Interviewer: What surface does this antibody Fv cover on its target, a cupin type-2 domain-containing protein?

The target sequence is: MQASIKKLNLEDEFYTPEQCFIIEQSNSGDDPDVSIARARVEPGVTTRWHRLVGTVERYVIIQGLGRVEVGSLLPQEVAPGDIVLIPPECRQRIANIGSEDLIFLAICTPRFSDAVYFDIEDHSKGLA

The starting Fv is: VH: EVTLKESGPALVKPTQTLTLTCTFSGFSLTETGYVAGWIRQPPGKALEWLANINRNDEKEYNPSLKNRLTISKDTSKNQVVLTMTNMDPVDTATYYCARSPYGDDDVWGQGTMVTVSS VL: DIQMTQSPSSLSASVGDRVTITCLASEDVRNVLAWYQQKPGKAPKLLIKAADILQSGVPSRFSGSGSGTDYTLTISSLQPEDFATYYCQQLFSFTRTFGGGTKVEIK

Here is the predicted structure of the unmutated complex.
Amino acid sequence: MQASIKKLNLEDEFYTPEQCFIIEQSNSGDDPDVSIARARVEPGVTTRWHRLVGTVERYVIIQGLGRVEVGSLLPQEVAPGDIVLIPPECRQRIANIGSEDLIFLAICTPRFSDAVYFDIEDHSKGLA
Amino acid sequence: EVTLKESGPALVKPTQTLTLTCTFSGFSLTETGYVAGWIRQPPGKALEWLANINRNDEKEYNPSLKNRLTISKDTSKNQVVLTMTNMDPVDTATYYCARSPYGDDDVWGQGTMVTVSS
Amino acid sequence: DIQMTQSPSSLSASVGDRVTITCLASEDVRNVLAWYQQKPGKAPKLLIKAADILQSGVPSRFSGSGSGTDYTLTISSLQPEDFATYYCQQLFSFTRTFGGGTKVEIK
């Protein structure tokens, strides 16, 4: 890895089936141990239940008010400055319970791969 | 429904450059997260991964072939393109494109047979 | 890159048999491993992701297990439509290598 500065570019944002918007701010082979994504959840939206295989994920809340559900923990409200630590295999989702966009950084170790992401919404609800 | 179709020459002469195009239908290369890529299979032999490209234009190549491969996308045509230089008869294979969106099932094209001979 | 050694390279079995196929990775792939079925003239079909997650529409007689470097695909009671070639693929490293394949033939 060489020293570099990666500038935020909002034109890079894309929507996911998880029901959030993502910018992969840093995720390349030059930095295999970590990825950093910016996630944006619109007011009233809850991301779908999911888990990551073999990968730790961390949320760092930077804007808005959320309610996070992680593993067996009771639902918790989160606000800017709060951090959510999510072990591998651990189910997770976050809801935007405020009136503005909920924005957080998703930090994965090792760097995020689509191969590790699993939507488990139907399992978590007991409905198809 | 998402479908992928490979297109390109069926016959290539040794030393020529192969260009293969994968055209997506029912899915936009600009709107969702994905990984798209190319896999080949010589007749009667195992699958061999060649290259991947994601929505953010991050690319990965098979290390044994990386000097010969270039993967790119043309989002205006909804296409992923593979070029492979200096073709040799051992590169005769069926070439598949495939896409893996976040959390959804893989989608593969039907494959296109490329024969390398004089 | 990560090498995948798949065994056996072929096997013969009868309908109703239990079939076990193994895949050894040259290093820990942290369960980020897929299994594919391929019938002649067709593209591969994904059976299992993440070592043990069965894909929708795949019969429950298929199962995956293992961890670290050692992974197994099991068919609990072989059916006529299961005669095919099976491949593992590691997806932990971004160079996504396949195993050499296992051809399952009717005896």

Designer: It covers a patch of loop, helix and strand from Pro110 to Phe118, flanked by Phe14 and Val53. Every structure and binding outcome here is a computed prediction, with no measurement behind it. HC and LC mark the binder's heavy- and light-chain residues, unmarked residues are the target's, and numbering is sequential along each chain.

Interviewer: Which way does binding move with HC Thr32Phe/LC Lys49Tyr?

Designer: HC Thr32 grazes Phe14 and Tyr15, and LC Lys49 lies against Phe118. Predicted binding deteriorates, so the start remains the parent sequence, the best so far. The candidate has no reliable placement, so contacts cannot explain the drop.

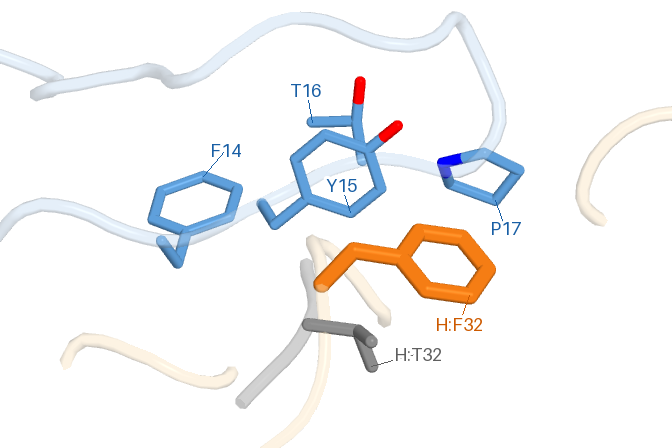
HC Thr32Phe near Phe14 and Tyr15, with the old side chain gray, the new one orange and target residues blue. Only one of the repeated predictions is pictured each time, with dashes for its possible hydrogen bonds; the text goes by what most predictions agree on, which may be fewer bonds.

Interviewer: Does HC Glu60Phe/LC Ile53Asp cost us anything?

Designer: HC Glu60 forms a salt bridge with Arg111, and LC Ile53 rests on Phe118. There is a large predicted gain, and both substitutions enter the parent sequence. LC Asp53 pairs with Arg51. HC Phe60 only brushes Arg111, but HC Glu58 leaves Ser28 to take over that bridge, and HC Asn56 gains a hydrogen bond to Glu24. Better charge pairing plausibly helps, though neither substitution is isolated.

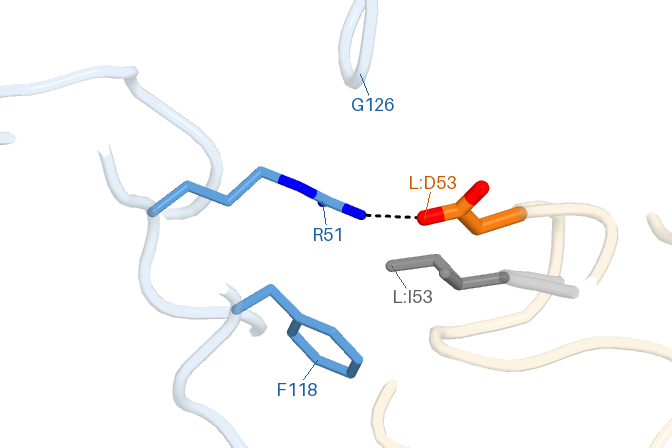
LC Ile53Asp with the target's Arg51 and Phe118.

Interviewer: Does binding survive LC Phe94Arg intact?

Designer: That ring sits against Arg111 and Ser113. Without it, modelled binding weakens greatly, and no dependable pose emerges. The substitution probably sacrifices aromatic packing while putting a positive charge beside another.

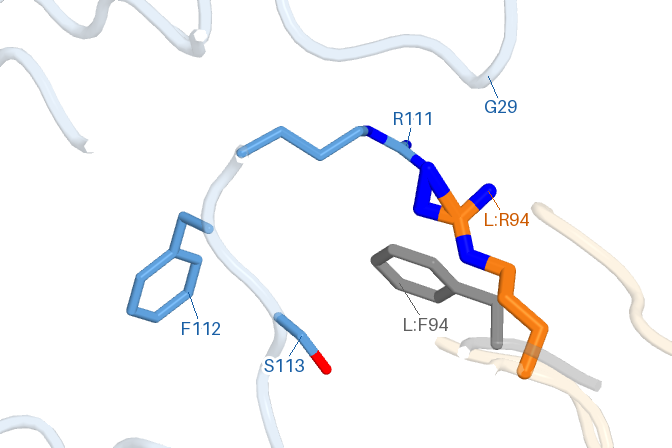
LC Phe94Arg with the target's Arg111 and Ser113.

Interviewer: What is the direction for HC Glu58Thr/Tyr102His/Gly103Glu?

Designer: HC Glu58 bridges to Arg111, HC Tyr102 contacts Pro17, Asp114 and Tyr117, and HC Gly103 skims Tyr117, Phe118 and Asp119. Predicted binding deteriorates sharply, leaving the placement uncertain. A lost bridge, a smaller ring or a new acid near the target's aspartates could each contribute.

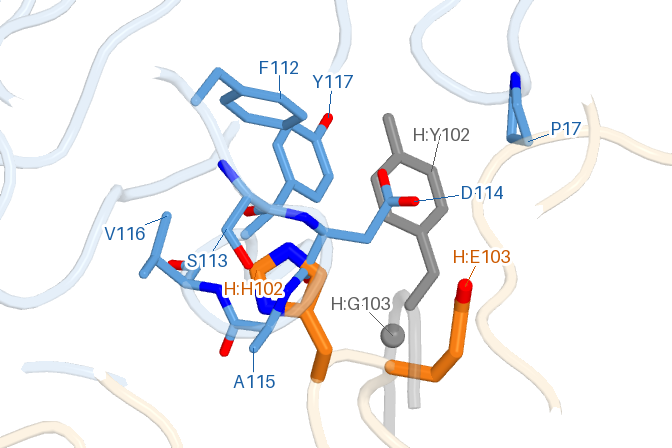
HC Tyr102His/Gly103Glu laid onto the parent's pose, near Pro17, Asp114 and Tyr117.

Interviewer: Is there a price for LC Lys49Leu?

Designer: This framework lysine leans on Phe118. Yes, some binding is lost in the prediction. Leucine still meets Phe118, so the contacts do not explain why.

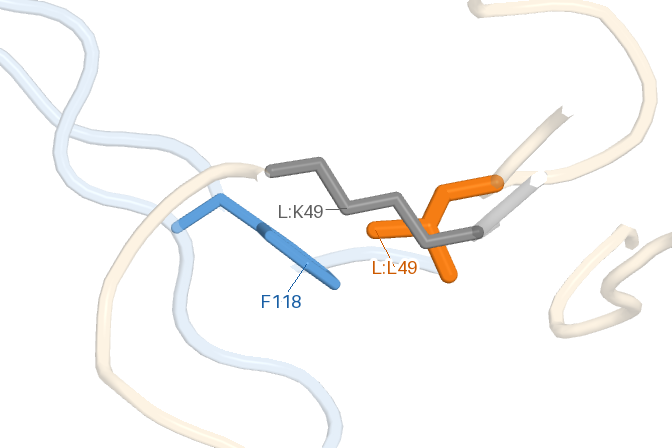
LC Lys49Leu beside the target's Phe118.

Interviewer: Does binding withstand HC Thr32Phe/Tyr34Met/Asp105Arg?

Designer: HC Thr32 touches Phe14, HC Tyr34 just reaches Asp114, and HC Asp105 has no consistent target contact. Binding is predicted to improve, and all three carry forward. HC Phe32 spreads across Phe14, Thr16, Pro17, Phe112 and Tyr117, while the other two gain no contacts. HC Asn56 lets go of Glu24, and HC Tyr102 of Pro17. The ring's broad packing looks attractive, but this candidate cannot assign credit.

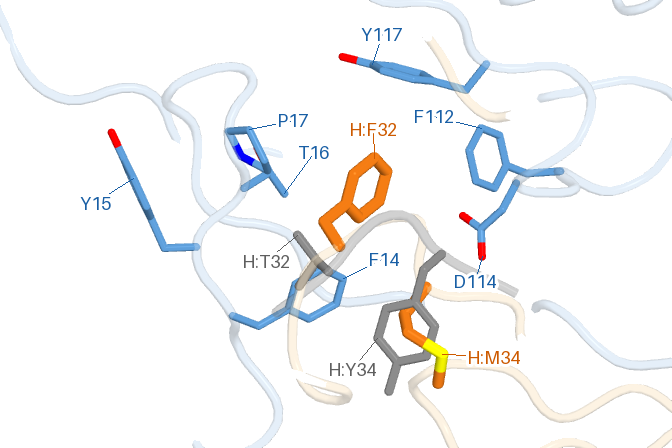
HC Thr32Phe/Tyr34Met with the target's Phe14, Pro17, Asp114 and Tyr117.

Interviewer: Where does HC Gly33Asp/LC Arg30Tyr/LC Val32Pro take binding?

Designer: HC Gly33 lightly touches Asp114, LC Arg30 lies on Gly54, and LC Val32 meets Val53 and Val116. Computed binding falls steeply, with no trustworthy pose. The aspartate may repel Asp114, or proline may distort the LC loop.

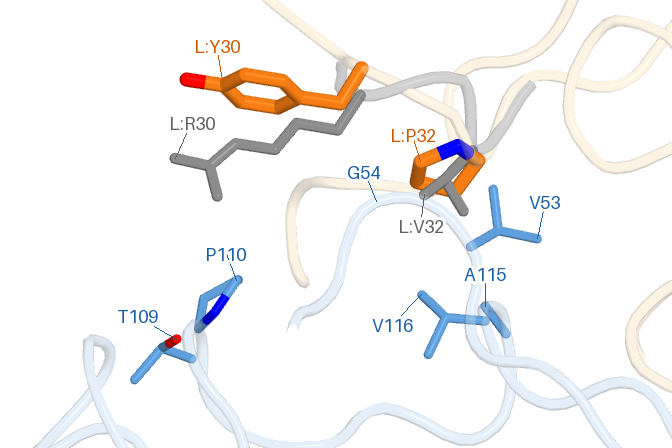
LC Arg30Tyr/Val32Pro laid onto the parent's pose, near Val53, Gly54 and Val116.

Interviewer: Do we give up anything with HC Asn56Tyr/LC Phe94Ser?

Designer: HC Asn56 grazes Glu24, and LC Phe94 covers Arg111 and Ser113. Yes, much of the predicted binding goes, and the placement is unresolved. Both candidates lacking that LC ring fare badly, suggesting its packing matters, although the tyrosine may also hurt.

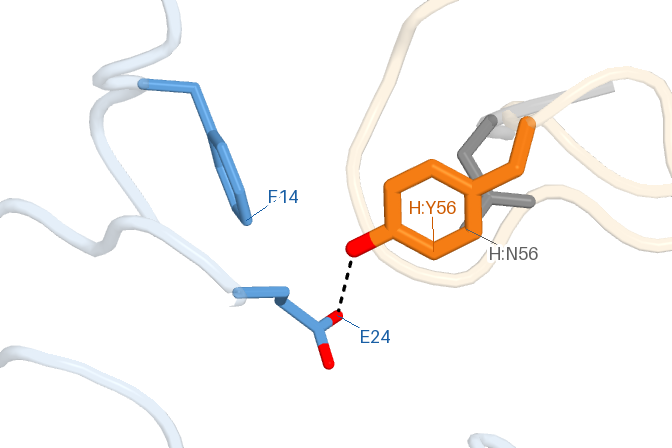
HC Asn56Tyr with the target's Phe14 and Glu24.

Interviewer: Does binding come through HC Met34Arg/Arg55Tyr/Glu58Trp intact?

Designer: HC Met34 brushes Asp114, HC Arg55 contacts Phe14 and pairs with Glu24, and HC Glu58 pairs with Arg111. No, it is expected to weaken severely. There is no reliable pose, but swapping both salt-bridging residues for bulky aromatics is a plausible cause.

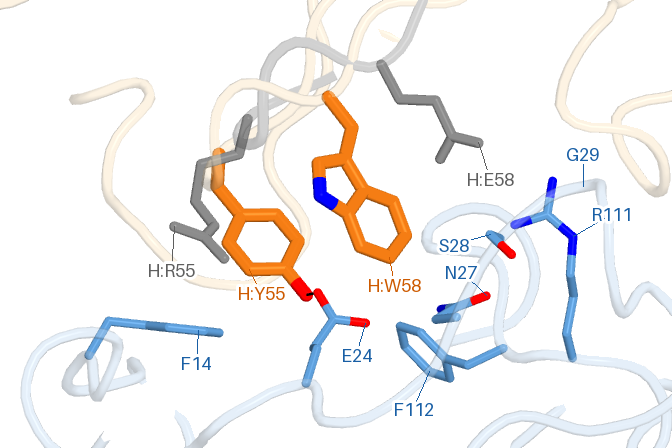
HC Arg55Tyr/Glu58Trp with the target's Phe14, Glu24 and Arg111.

Interviewer: Which direction does LC Arg30Val/Asp53Gln go?

Designer: LC Arg30 rests on Gly54, and LC Asp53 bridges to Arg51. Modelled binding deteriorates greatly. Valine keeps the Gly54 contact, but glutamine only skims Arg51 and Phe118. Losing that charge pair is the likelier cause, even though LC Arg96 gains a bridge to Asp114.

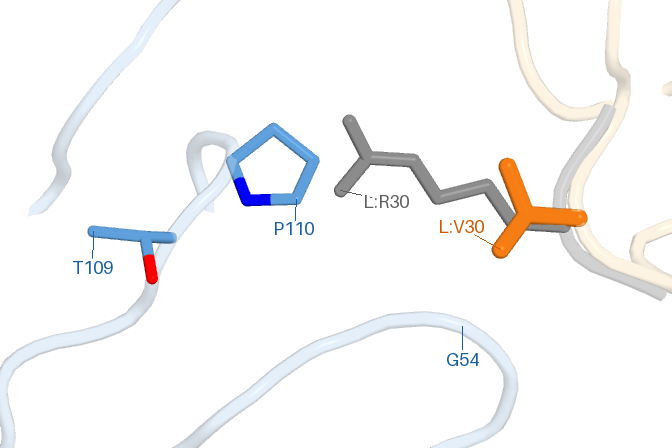
LC Arg30Val with the target's Gly54, Thr109 and Pro110.

Interviewer: Does the reversal HC Phe32Thr cost anything?

Designer: The ring spans Phe14, Thr16, Pro17, Phe112 and Tyr117. Predicted binding holds about level, and the parent sequence keeps phenylalanine. Threonine still meets Phe14, Thr16 and Pro17, and hydrogen-bonds to the Tyr15 backbone. The earlier gain may therefore owe more to HC Tyr34Met or HC Asp105Arg than to the ring.

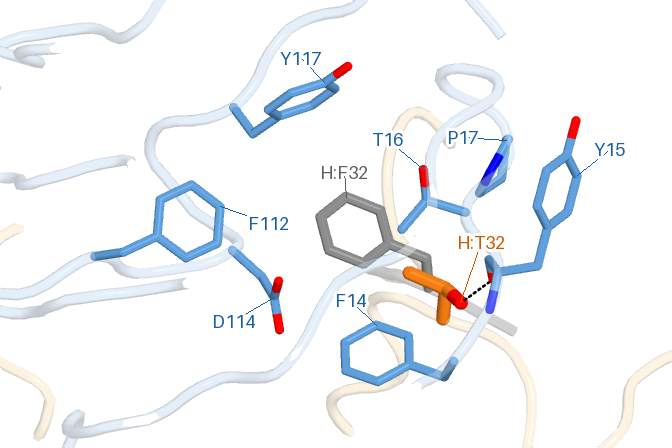
HC Phe32Thr with the target's Phe14, Tyr15, Thr16 and Pro17.

Interviewer: Does binding survive HC Phe32Gln/Asn56Leu?

Designer: HC Phe32 covers that same patch, and HC Asn56 just reaches Glu24. No, computed binding weakens sharply. Glutamine engages only Thr16, through packing and a hydrogen bond, and leucine presses against Glu24. Uncovering the hydrophobic patch or crowding an acid with a nonpolar group could be responsible.

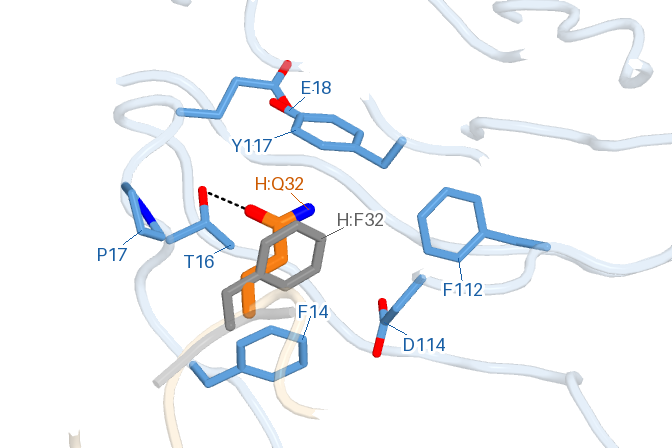
HC Phe32Gln with the target's Phe14, Thr16 and Pro17.

Interviewer: How does binding shift, if at all, with HC Gly33Lys?

Designer: The glycine makes glancing contact with Asp114. No real change is predicted, so the parent sequence stands. Lysine lies against Tyr117, and HC Asn56 regains its hydrogen bond to Glu24. There seems to be room for a long side chain, without net benefit.

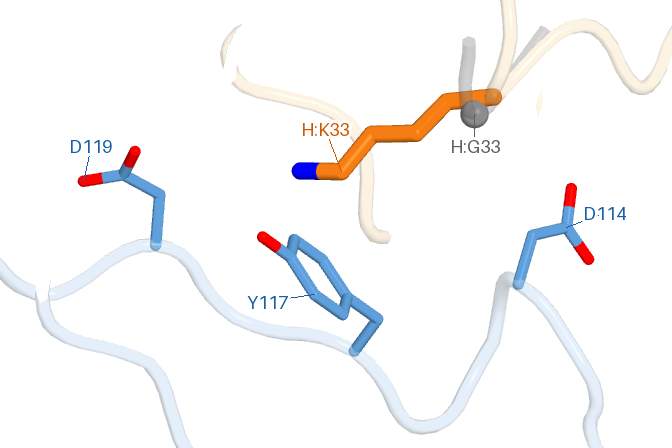
HC Gly33Lys with the target's Asp114, Tyr117 and Asp119.

Interviewer: Is anything lost with HC Phe32Arg/LC Ala50Phe?

Designer: HC Phe32 occupies the patch around Phe14, and LC Ala50 nestles against Val53 and Phe118. Yes, the predicted loss is large. The arginine pairs with Glu18 and the new ring reaches Arg51, but the Fv shifts, breaking LC Arg30's contact with Gly54, LC Val32's with Val116 and LC Lys49's with Phe118. Bulk in place of alanine may pry the LC away.

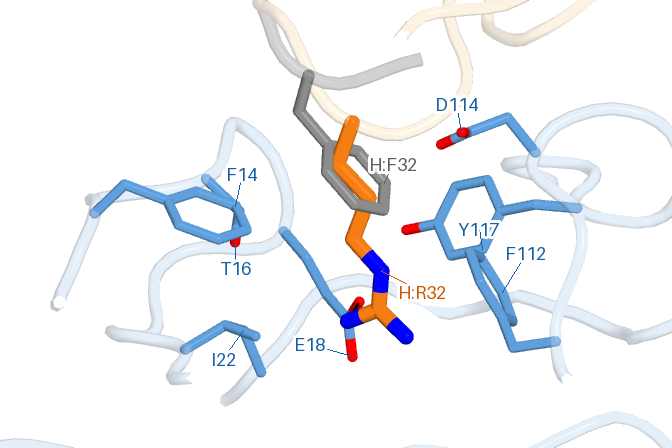
HC Phe32Arg with the target's Thr16, Glu18 and Phe112.

Interviewer: Does binding stay intact with HC Pro101Leu?

Designer: The proline has no lasting contact with the target. Yes, and predicted binding improves, so this becomes the parent sequence. Leucine makes no steady contact either, but HC Gly103 gains a backbone-to-backbone hydrogen bond with Asp114, and HC Phe32 reaches Tyr15. Removing proline probably lets the third HC loop settle more favorably.

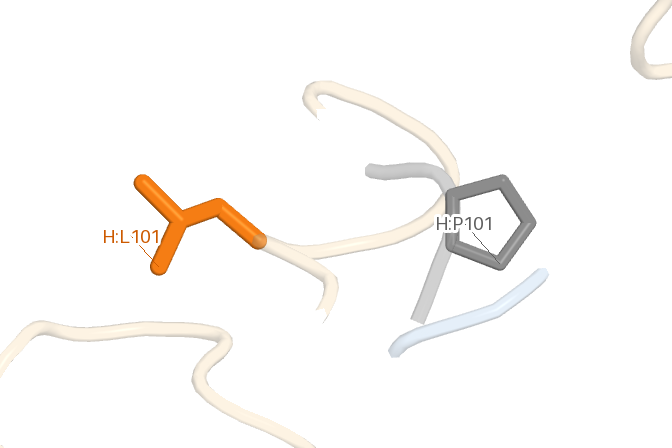
HC Pro101Leu, with the earlier binder laid onto the new pose.

Interviewer: Which candidate is best overall?

Designer: The one carrying HC Thr32Phe/Tyr34Met/Glu60Phe/Pro101Leu/Asp105Arg and LC Ile53Asp. It is predicted to bind far better than the start, with a confidently modelled interface.

Its sequence is: VH: EVTLKESGPALVKPTQTLTLTCTFSGFSLTEFGMVAGWIRQPPGKALEWLANINRNDEKFYNPSLKNRLTISKDTSKNQVVLTMTNMDPVDTATYYCARSLYGDRDVWGQGTMVTVSS VL: DIQMTQSPSSLSASVGDRVTITCLASEDVRNVLAWYQQKPGKAPKLLIKAADDLQSGVPSRFSGSGSGTDYTLTISSLQPEDFATYYCQQLFSFTRTFGGGTKVEIK

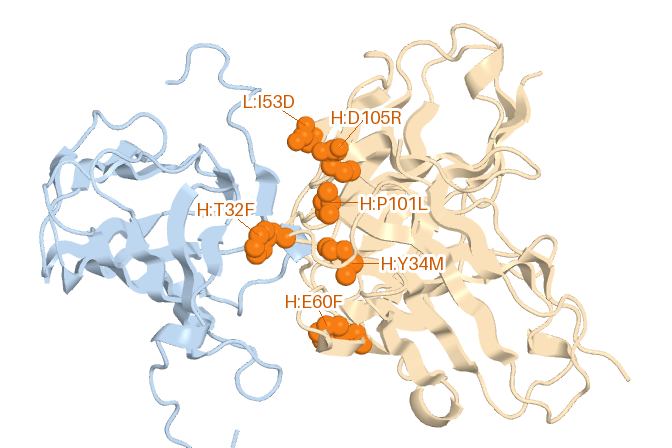
The final complex, with the target pale blue, the binder pale orange and side chains that differ from the start as orange spheres.

Interviewer: What does this target want from a binder?

Designer: The predictions favor acids facing its arginines: LC Asp53 at Arg51 and HC Glu58 at Arg111. They favor aromatic packing from LC Phe94 on Arg111 and Ser113, and probably from HC Tyr102 on Asp114 and Tyr117. Compact LC Val32 and LC Ala50 fit around Val53, while lysine outperforms leucine at LC 49. Phenylalanine or threonine serves at HC 32, and leucine is preferred to proline at HC 101, apparently helping HC Gly103 meet the target's backbone.

They disfavor replacing LC Phe94 and, less certainly because those substitutions come in groups, removing the salt bridges, enlarging LC Ala50, putting proline at LC 32 or adding acids near Asp114.